Reading a nanobody's grip on a GIY-YIG nuclease superfamily protein

The surface covered here is mostly helical, with a strand beneath and a loop running along one edge. It mixes broad aromatic and other nonpolar patches with charged side chains. It belongs to a GIY-YIG nuclease superfamily protein from Kingella negevensis, and the binder is a nanobody. Every structure and every change in binding described below is computed; none has been measured.

Target sequence: MWSVYLILCDDETLYCGITNNAPMRLIAHQSGKGARYTRMRGVKQMREIVSQLANRSEASKWEWTIKQMTRQEKWAFWESGVVAHTETPNK
Starting binder sequence: QVQLQESGGGLVQAGGSLRLSCAASGSTDSIVSTGWYRQAPGKEREFVAGINNYGETNYADSVKGRFTISRDNDTVYLQMNSLKPEDTAVYYCAAPVLPPPGRPGKGVYWGQGTQVTVSS

Computed backbone of the complex, before any changes:
């Protein structure tokens, strides 16, 4: 199952990415092997914000949408401790 | 689209309590969480409390132990106890929303705000 996540960086910016293995993805980011952005800015914490996506294509569509959001909008997802599950996306 | 309406604000003496409500209408199935923010005159809007669709909650340190967020269907409540003059602010509810994937869209909807004034 795929998910979309946010990483809180040391400079208090939020990085958006996708994964099918969040624990391993976090380790990659923490070790500097995840992305240039997070390597340059540091990693404080990761939170999944959309989960249980069937495939990478759906996760990538969500990733694009989240990346279009303003900083304030991403922070609203982060601060509410959001984990969205898509098993009932039209509820 | 989503509409949020706050209610329950007012004037209260220090040590008192208020209960705010945030009623959601419209395409509420797309809401992933609901949160409360506040803004005092001359200050930036700050996070107070949030609750997601699974009942998990999050609080700012300044309100832990005094405020409780809860949800009943499409209405989210903020119970504010032991109020202090520094809690005086306009309180806004906000709802992060998942727009259709692969499209631009509004990611957060905001209410119009309700005034809370705590007198000493």
């Amino acid at each position: 199952m795929w998910s979309v996540y946010l990483i809180l960086c040391d400079d208090e910016t939020l990085y958006c990415g996708i994964t099918n293995n969040a624990p391993m993805r976090l380790i990659a980011h923490q070790s500097g092997k995840g992305a240039r952005y997070t390597r340059m800015r540091g990693v404080k914490q990761m939170r999944e914000i959309v989960s249980q996506l069937a495939n990478r294509s759906e996760a990538s569509k969500w990733e694009w949408t989240i990346k279009q959001m303003t900083r304030q909008e991403k922070w609203a997802f982060w601060e509410s401790g959001v984990v969205a599950h898509t098993e009932t996306p039209n509820k | 689209q989503v509409q949020l309406q706050e209610s329950g604000g007012g004037l209260v003496q220090a040590g008192g309590s208020l209960r705010l409500s945030c009623a959601a209408s419209g395409s509420t199935d797309s809401i992933v969480s609901t949160g409360w923010y506040r803004q005092a005159p001359g200050k930036e809007r700050e996070f107070v409390a949030g609750i997601n669709n699974y009942g998990e909650t999050n609080y700012a340190d300044s309100v832990k132990g005094r405020f409780t967020i809860s949800r009943d269907n499409d209405t989210v409540y903020l119970q504010m106890n032991s109020l202090k003059p520094e809690d005086t602010a306009v309180y806004y509810c906000a709802a992060p929303v998942l727009p259709p994937p692969g499209r631009p869209g509004k990611g957060v909807y905001w209410g119009q705000g309700t005034q809370v004034t705590v007198s000493s």

In the starting model, the binder's third CDR does much of the work. Its Pro96 and Leu98 rest on the target's Phe77, Leu98 and Pro101 on Trp62, and several backbone hydrogen bonds reach Lys61, Thr65 and Glu73. The first CDR adds contacts to Phe77 and Ser80, and the second reaches Glu79, Val82 and His85. Each variant below is compared with the working design, meaning the best predicted so far.

Would p.Tyr54Trp together with p.Gly107Ala strengthen how the binder grips the target? Tyr54, in the second CDR, lies against the target's His85. Gly107, in the third, makes a backbone hydrogen bond to Glu73.

Prediction: No, binding stays roughly where it was, and the working design is kept. Trp54 still rests on His85. Ala107 keeps the hydrogen bond and adds contact with Met69 and Glu73, but neighboring Val108 loses its own bond to Glu73. These small changes may simply offset one another.

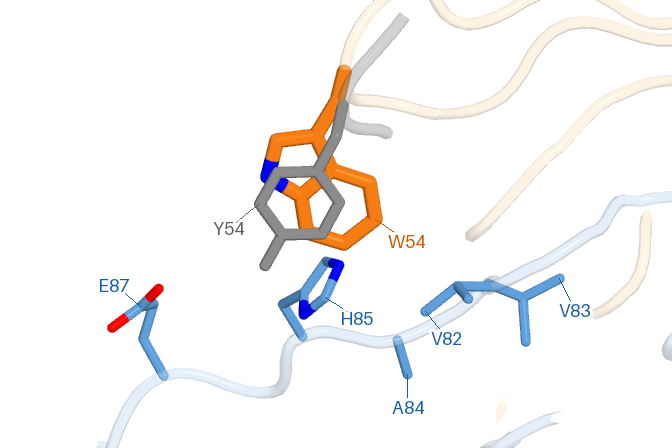
Binder substitution p.Tyr54Trp, with the old side chain in gray, the new one in orange and target residues including His85 and Glu87 in blue. Here and below, any dashes link polar atoms that lie close in one sampled model; only those that persist from model to model count as bonds in the text.

True or false: p.Pro101Arg with p.Arg103Ser would cost the binder some of its binding. Both residues sit in the third CDR. Pro101 packs against the target's Lys61 and Trp62, while Arg103 uses its backbone, not its side chain, to hydrogen-bond to Thr65.

Prediction: True, binding is lost, and the working design stands. The model finds no reliable placement for the new residues, so their contacts cannot be read. Putting a charged side chain where a nonpolar one met Trp62 may be part of the problem.

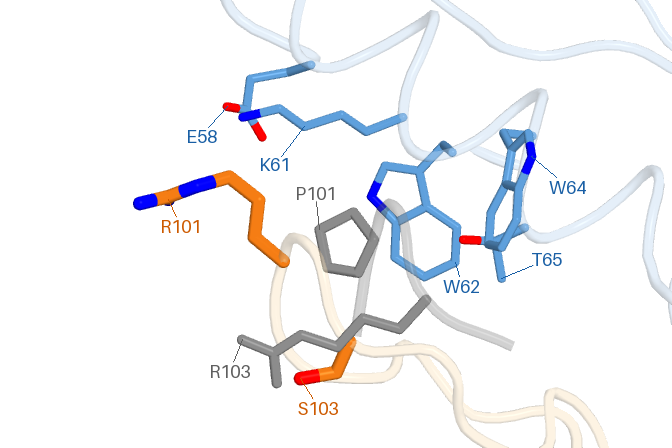
Binder substitutions p.Pro101Arg and p.Arg103Ser near target residues Lys61, Trp62 and Thr65.

Does p.Val32Glu sacrifice binding strength? Val32, in the first CDR, sits against the target's Phe77.

Prediction: Yes, strength is sacrificed, and the substitution is not kept. Glu32 has no dependable modelled position. The likely reason is polarity: a charged side chain is a poor replacement for a nonpolar one beside an aromatic ring.

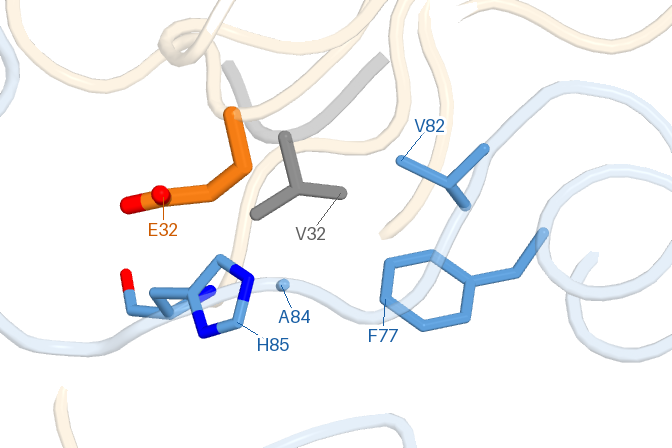
Binder substitution p.Val32Glu near target residues Phe77, Val82 and His85.

Would p.Asp29Glu, p.Pro101Glu, p.Gly102Ile and p.Arg103Ser, made together, tighten the grip? Asp29, in the first CDR, only comes near the target's Pro89, Asn90 and Lys91. Pro101 covers Lys61 and Trp62. Gly102 has backbone hydrogen bonds to Lys61 and Thr65, and the backbone of Arg103 also bonds to Thr65.

Prediction: No, the grip weakens, and the working design is unchanged. None of the four new residues is placed with confidence. Glu101 again brings charge to the nonpolar contact with Trp62, which may hurt, but the four effects cannot be separated.

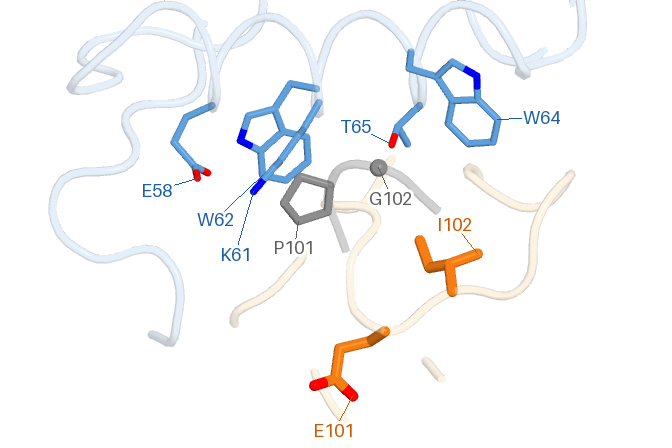
Binder substitutions p.Pro101Glu and p.Gly102Ile, with the variant laid onto the earlier design's pose, near target residues Lys61, Trp62 and Thr65.

True or false: p.Pro101Val plus p.Lys106Tyr would cost binding. Pro101 has the same contacts with the target's Lys61 and Trp62, and Lys106, further along the third CDR, just grazes Glu73.

Prediction: True, binding drops, and neither substitution is carried forward. The model is unsure where both new side chains go. Valine is nonpolar too, so lost greasiness at position 101 is not an adequate explanation, and the contacts leave the cause open.

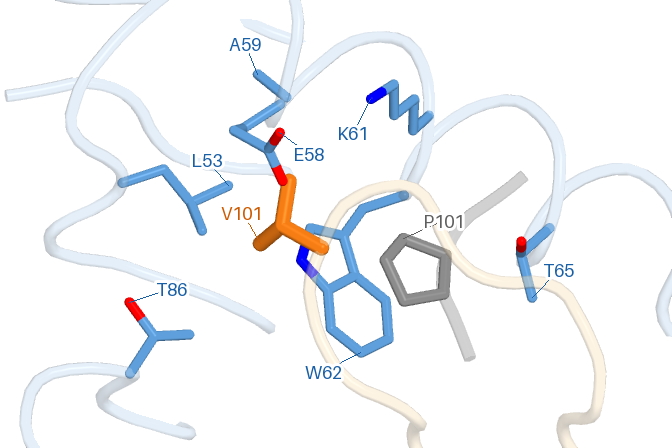
Binder substitution p.Pro101Val, with the variant laid onto the earlier design's pose, near target residues Lys61, Trp62 and Thr65.

Does p.Pro101Tyr with p.Gly102Leu sacrifice binding strength? Pro101 still packs on the target's Lys61 and Trp62, and Gly102 still holds Lys61 and Thr65 through its backbone.

Prediction: Yes, some strength goes, and the working design remains. Neither new residue settles into a trustworthy position. An aromatic ring at 101 might have been expected to suit Trp62, yet the pair fares worse; the model does not show why.

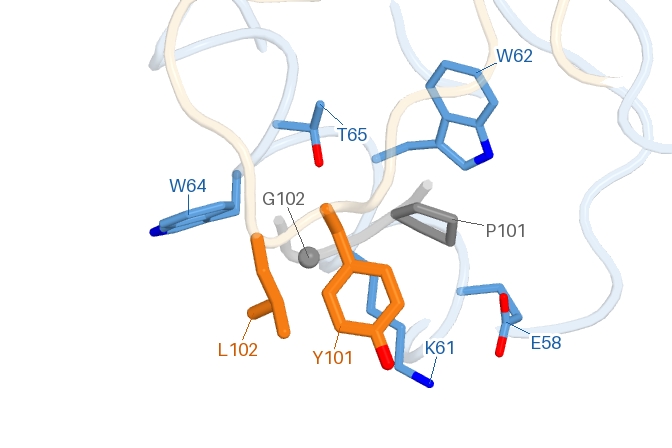
Binder substitutions p.Pro101Tyr and p.Gly102Leu near target residues Lys61, Trp62 and Thr65.

Would p.Val108Ile improve the hold on the target? Val108, near the end of the third CDR, packs on the target's Glu73 and Ala76 and makes a backbone hydrogen bond to Glu73.

Prediction: No, binding is about level, and Val108 stays. The new side chain's position is uncertain. Isoleucine is only slightly larger than valine and equally nonpolar, which probably explains the small effect.

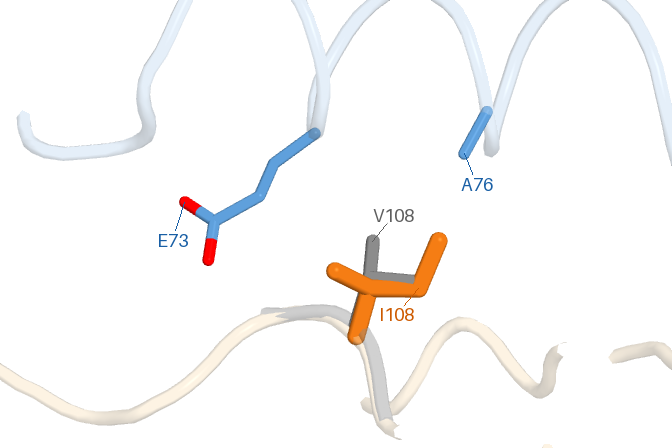
Binder substitution p.Val108Ile near target residues Glu73 and Ala76.

True or false: p.Tyr54Trp joined with p.Pro96Leu would cost the binder some of its binding. Tyr54 rests on the target's His85. Pro96, in the third CDR, lies on Ala76 and Phe77.

Prediction: False; binding improves by a large margin, and both substitutions enter the working design. Trp54 now covers Ala84, His85 and Pro89, and its side chain hydrogen-bonds to the backbone of Thr88. Leu96 keeps the contacts proline had. Elsewhere, the binder's Tyr37 gains a hydrogen bond to the backbone of Ala76, while Val32 loses Phe77. Tryptophan's larger aromatic surface may help, but the pair shares the credit.

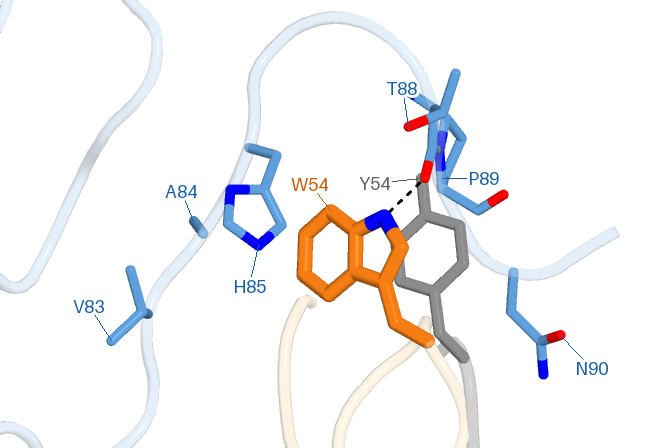
Binder substitution p.Tyr54Trp, with the old binder laid onto the new pose, near target residues Ala84, His85, Thr88 and Pro89.

Does combining p.Asn53Ser, p.Leu96Pro, p.Pro99Leu and p.Gly107Pro sacrifice binding strength? Asn53, in the second CDR, shares a backbone hydrogen bond with the target's Asn90. Leu96 covers Ala76 and Phe77, Pro99 packs on Thr65, and Gly107 bonds to Glu73 through its backbone.

Prediction: Yes, a great deal of it, and the working design is retained. The pose shifts. Pro96 keeps only Phe77, Leu99 merely approaches Trp62, and Pro107 touches Met69 and Glu73 without the hydrogen bond. Shrinking the nonpolar contact at 96 may contribute, but no single substitution can be blamed.

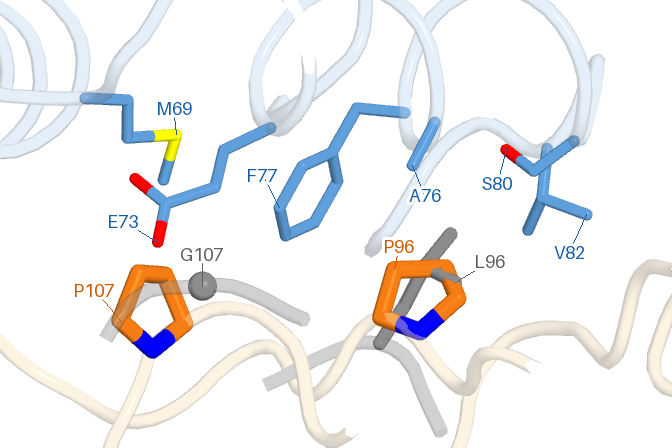
Binder substitutions p.Gly107Pro and p.Leu96Pro near target residues Met69, Glu73, Ala76 and Phe77.

Would p.Pro101Arg, now alone, strengthen the grip? Pro101 is still packed on the target's Lys61 and Trp62.

Prediction: No, it weakens the grip, and proline stays. Here the arginine is clearly placed: it forms a salt bridge with Glu58 and still touches Lys61, but it leaves Trp62. The backbone hydrogen bonds of Pro100 and Gly102 also disappear. The new charge pairing apparently does not repay those losses.

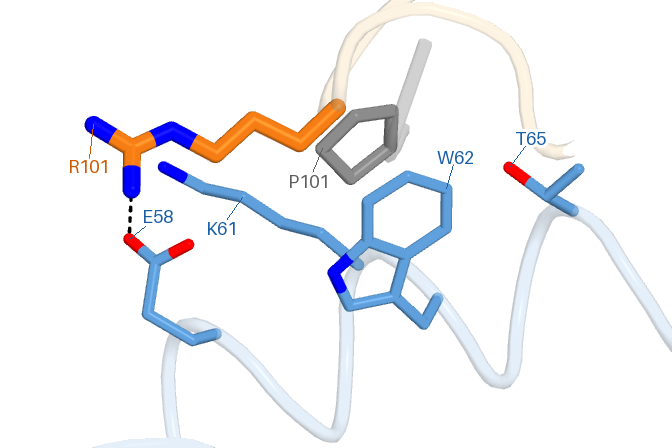
Binder substitution p.Pro101Arg near target residues Glu58, Lys61, Trp62 and Thr65.

True or false: p.Ser33Ile would cost the binder some of its binding. Ser33, in the first CDR, packs on the target's Val82 in the current model.

Prediction: False; it gains binding, and Ile33 joins the working design. The new side chain reaches Phe77, Val82 and Ala84, and Val32 regains Phe77. Some contacts made by Asn53 and Trp54 are lost. A larger nonpolar side chain probably suits this nonpolar patch better than a small polar one.

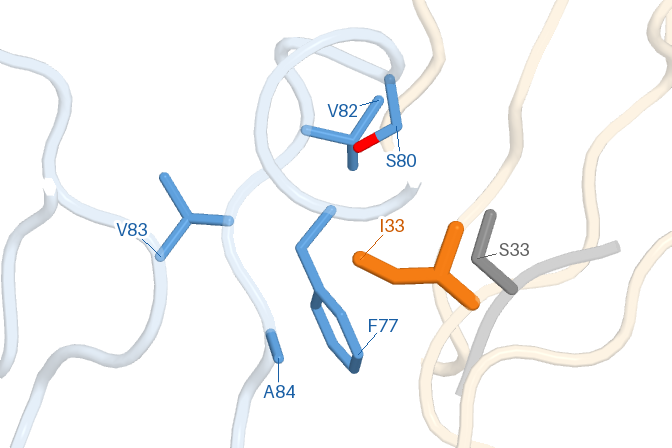
Binder substitution p.Ser33Ile near target residues Phe77, Val82 and Ala84.

Does p.Asn53Asp with p.Leu98Ser sacrifice binding strength? Asn53 now only skims the target's loop from His85 to Pro89. Leu98, in the third CDR, is well buried against Val50, Trp62, Ile66 and Phe77.

Prediction: No, strength improves, and both substitutions are carried forward. Ser98 keeps only Trp62, and Asp53 comes near Lys91 without firm contact. The pose shifts, bringing Val32 and Leu96 onto Trp62. The direct contacts do not explain the gain, and nothing separates the two changes.

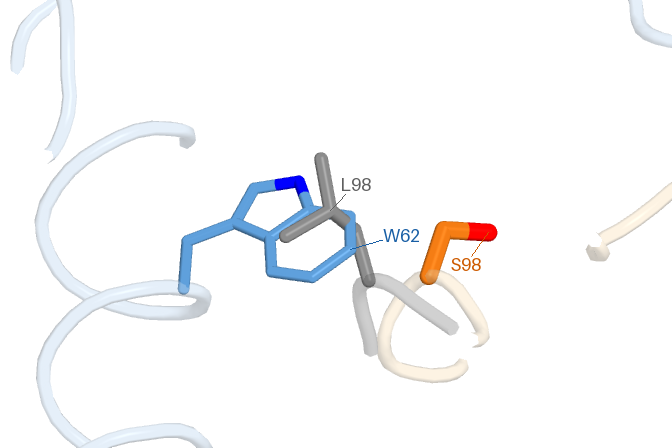
Binder substitution p.Leu98Ser, with the old binder laid onto the new pose, near target residue Trp62.

Would p.Asn52Phe and p.Ser98Gly together give a firmer hold? Asn52, in the second CDR, packs on the target's Val82, and its side chain hydrogen-bonds to the backbone of Val83. Ser98 rests on Trp62.

Prediction: No, the hold is far weaker, and the working design is unchanged. Neither new residue is confidently placed. Phenylalanine's side chain cannot make asparagine's hydrogen bond, a plausible cause, though glycine's share is unknown.

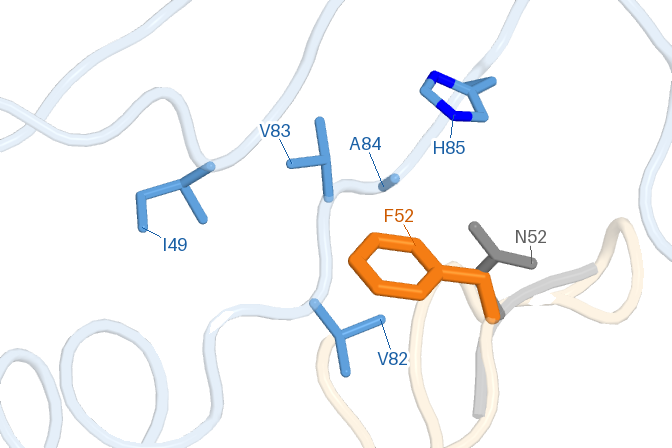
Binder substitution p.Asn52Phe, with the variant laid onto the earlier design's pose, near target residues Val82, Val83 and His85.

True or false: p.Ile33Ser, p.Asp53Asn, p.Trp54Tyr and p.Ser98Leu together would cost binding. Ile33 covers the target's Phe77, Val82 and Ala84, and Asp53 is close to Lys91. Trp54 packs on His85 and Thr88, with a side-chain hydrogen bond to the backbone of His85. Ser98 touches Trp62.

Prediction: True, and the loss is large; the working design stays. Leu98 recovers Val50, Trp62 and Phe77, and Tyr54 still contacts the loop. Ser33, however, barely meets Val82. Losing isoleucine's nonpolar cover is a likely contributor, since gaining it alone was predicted to help.

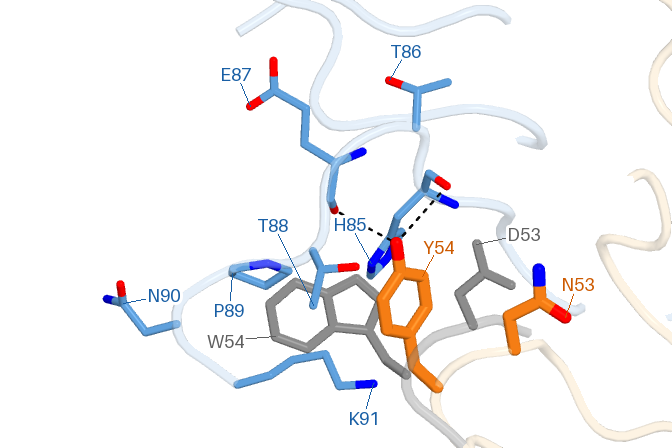
Binder substitutions p.Trp54Tyr and p.Asp53Asn near target residues His85, Glu87, Thr88 and Lys91.

Does the set p.Thr57Leu, p.Ser98Leu, p.Gly102Tyr and p.Lys106Asn sacrifice binding strength? Thr57, in the second CDR, has no steady contact. Ser98 packs on the target's Trp62, Gly102 lies close to Lys61, and Lys106 hovers near Thr65 and Met69.

Prediction: No, strength improves, and all four become part of the working design. Leu98 covers Val50, Trp62 and Phe77, and Tyr102 packs on Lys61 and Trp64. Leu57 and Asn106 make only slight contact, with Val82 and Glu73. The added surface at 98 and 102 may drive the gain, but the set was not taken apart.

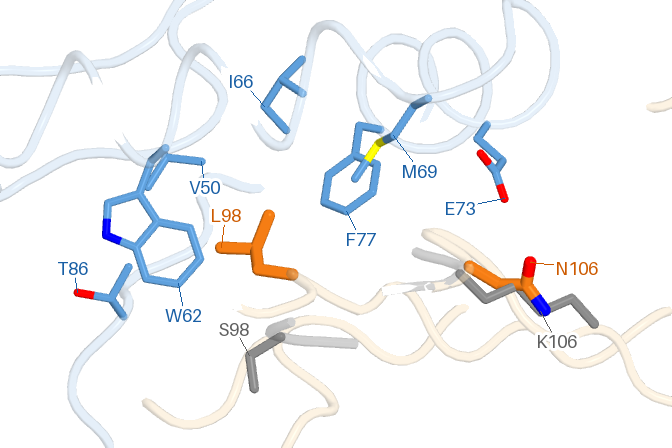
Binder substitutions p.Ser98Leu and p.Lys106Asn, with the old binder laid onto the new pose, near target residues Val50, Trp62, Glu73 and Phe77.

Would p.Gly50Arg strengthen how the binder grips the target? Gly50, at the second CDR, comes close to the target's Val82 without really packing on it.

Prediction: No, it weakens the grip severely, and glycine is kept. Arg50 has no reliable position in the model. A long, charged side chain probably does not fit where glycine had none.

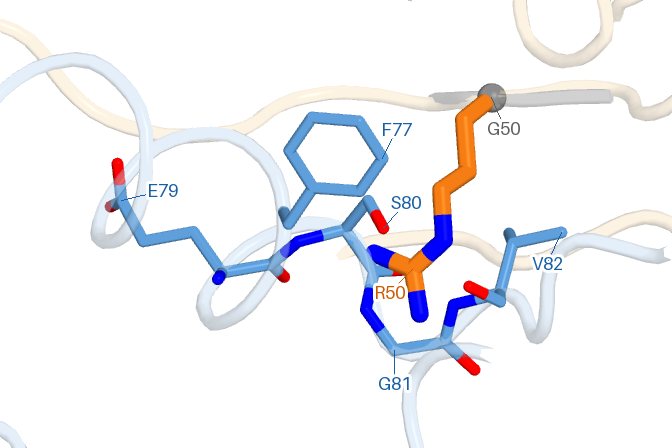
Binder substitution p.Gly50Arg, with the variant laid onto the earlier design's pose, near target residues Phe77, Glu79 and Val82.

The best design overall is therefore the one that took in Leu57, Leu98, Tyr102 and Asn106. It is predicted to bind far better than the starting binder, and its modelled interface is confident.

Final binder sequence: QVQLQESGGGLVQAGGSLRLSCAASGSTDSIVITGWYRQAPGKEREFVAGINDWGELNYADSVKGRFTISRDNDTVYLQMNSLKPEDTAVYYCAALVLPPPYRPGNGVYWGQGTQVTVSS

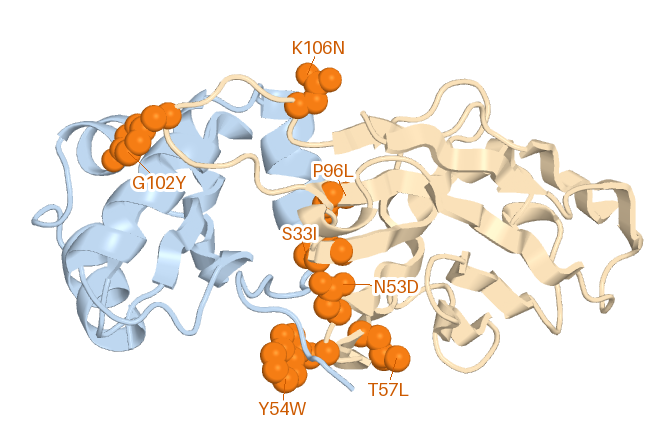
The whole final complex, with the target in pale blue, the binder in pale orange and the side chains that differ from the start as orange spheres.

What does this target want from a binder? Around its Phe77, Val82 and Ala84, the predictions favor nonpolar side chains: isoleucine at binder position 33, which helped alone, and valine at 32, where glutamate hurt. Leucine at 96 fits Ala76 and Phe77, and tryptophan at 54 suits the loop from His85 to Pro89, though their large gain came as a pair.

Near Trp62, proline at 101 is the safest choice. Arginine fared worse there even alone, and glutamate, valine and tyrosine did so in company. Position 98 is less settled, since both serine and leucine appeared in improved designs. Tyrosine at 102 belongs to the best design, but its own effect is untested.

Some positions favor restraint. Glycine at 50 should stay, and asparagine at 52 probably should, for its hydrogen bond to Val83. At 108, valine and isoleucine look interchangeable. Above all, the predictions advise against placing charge on the nonpolar patches, or trading away backbone hydrogen bonds to Lys61 and Thr65 for a single new salt bridge.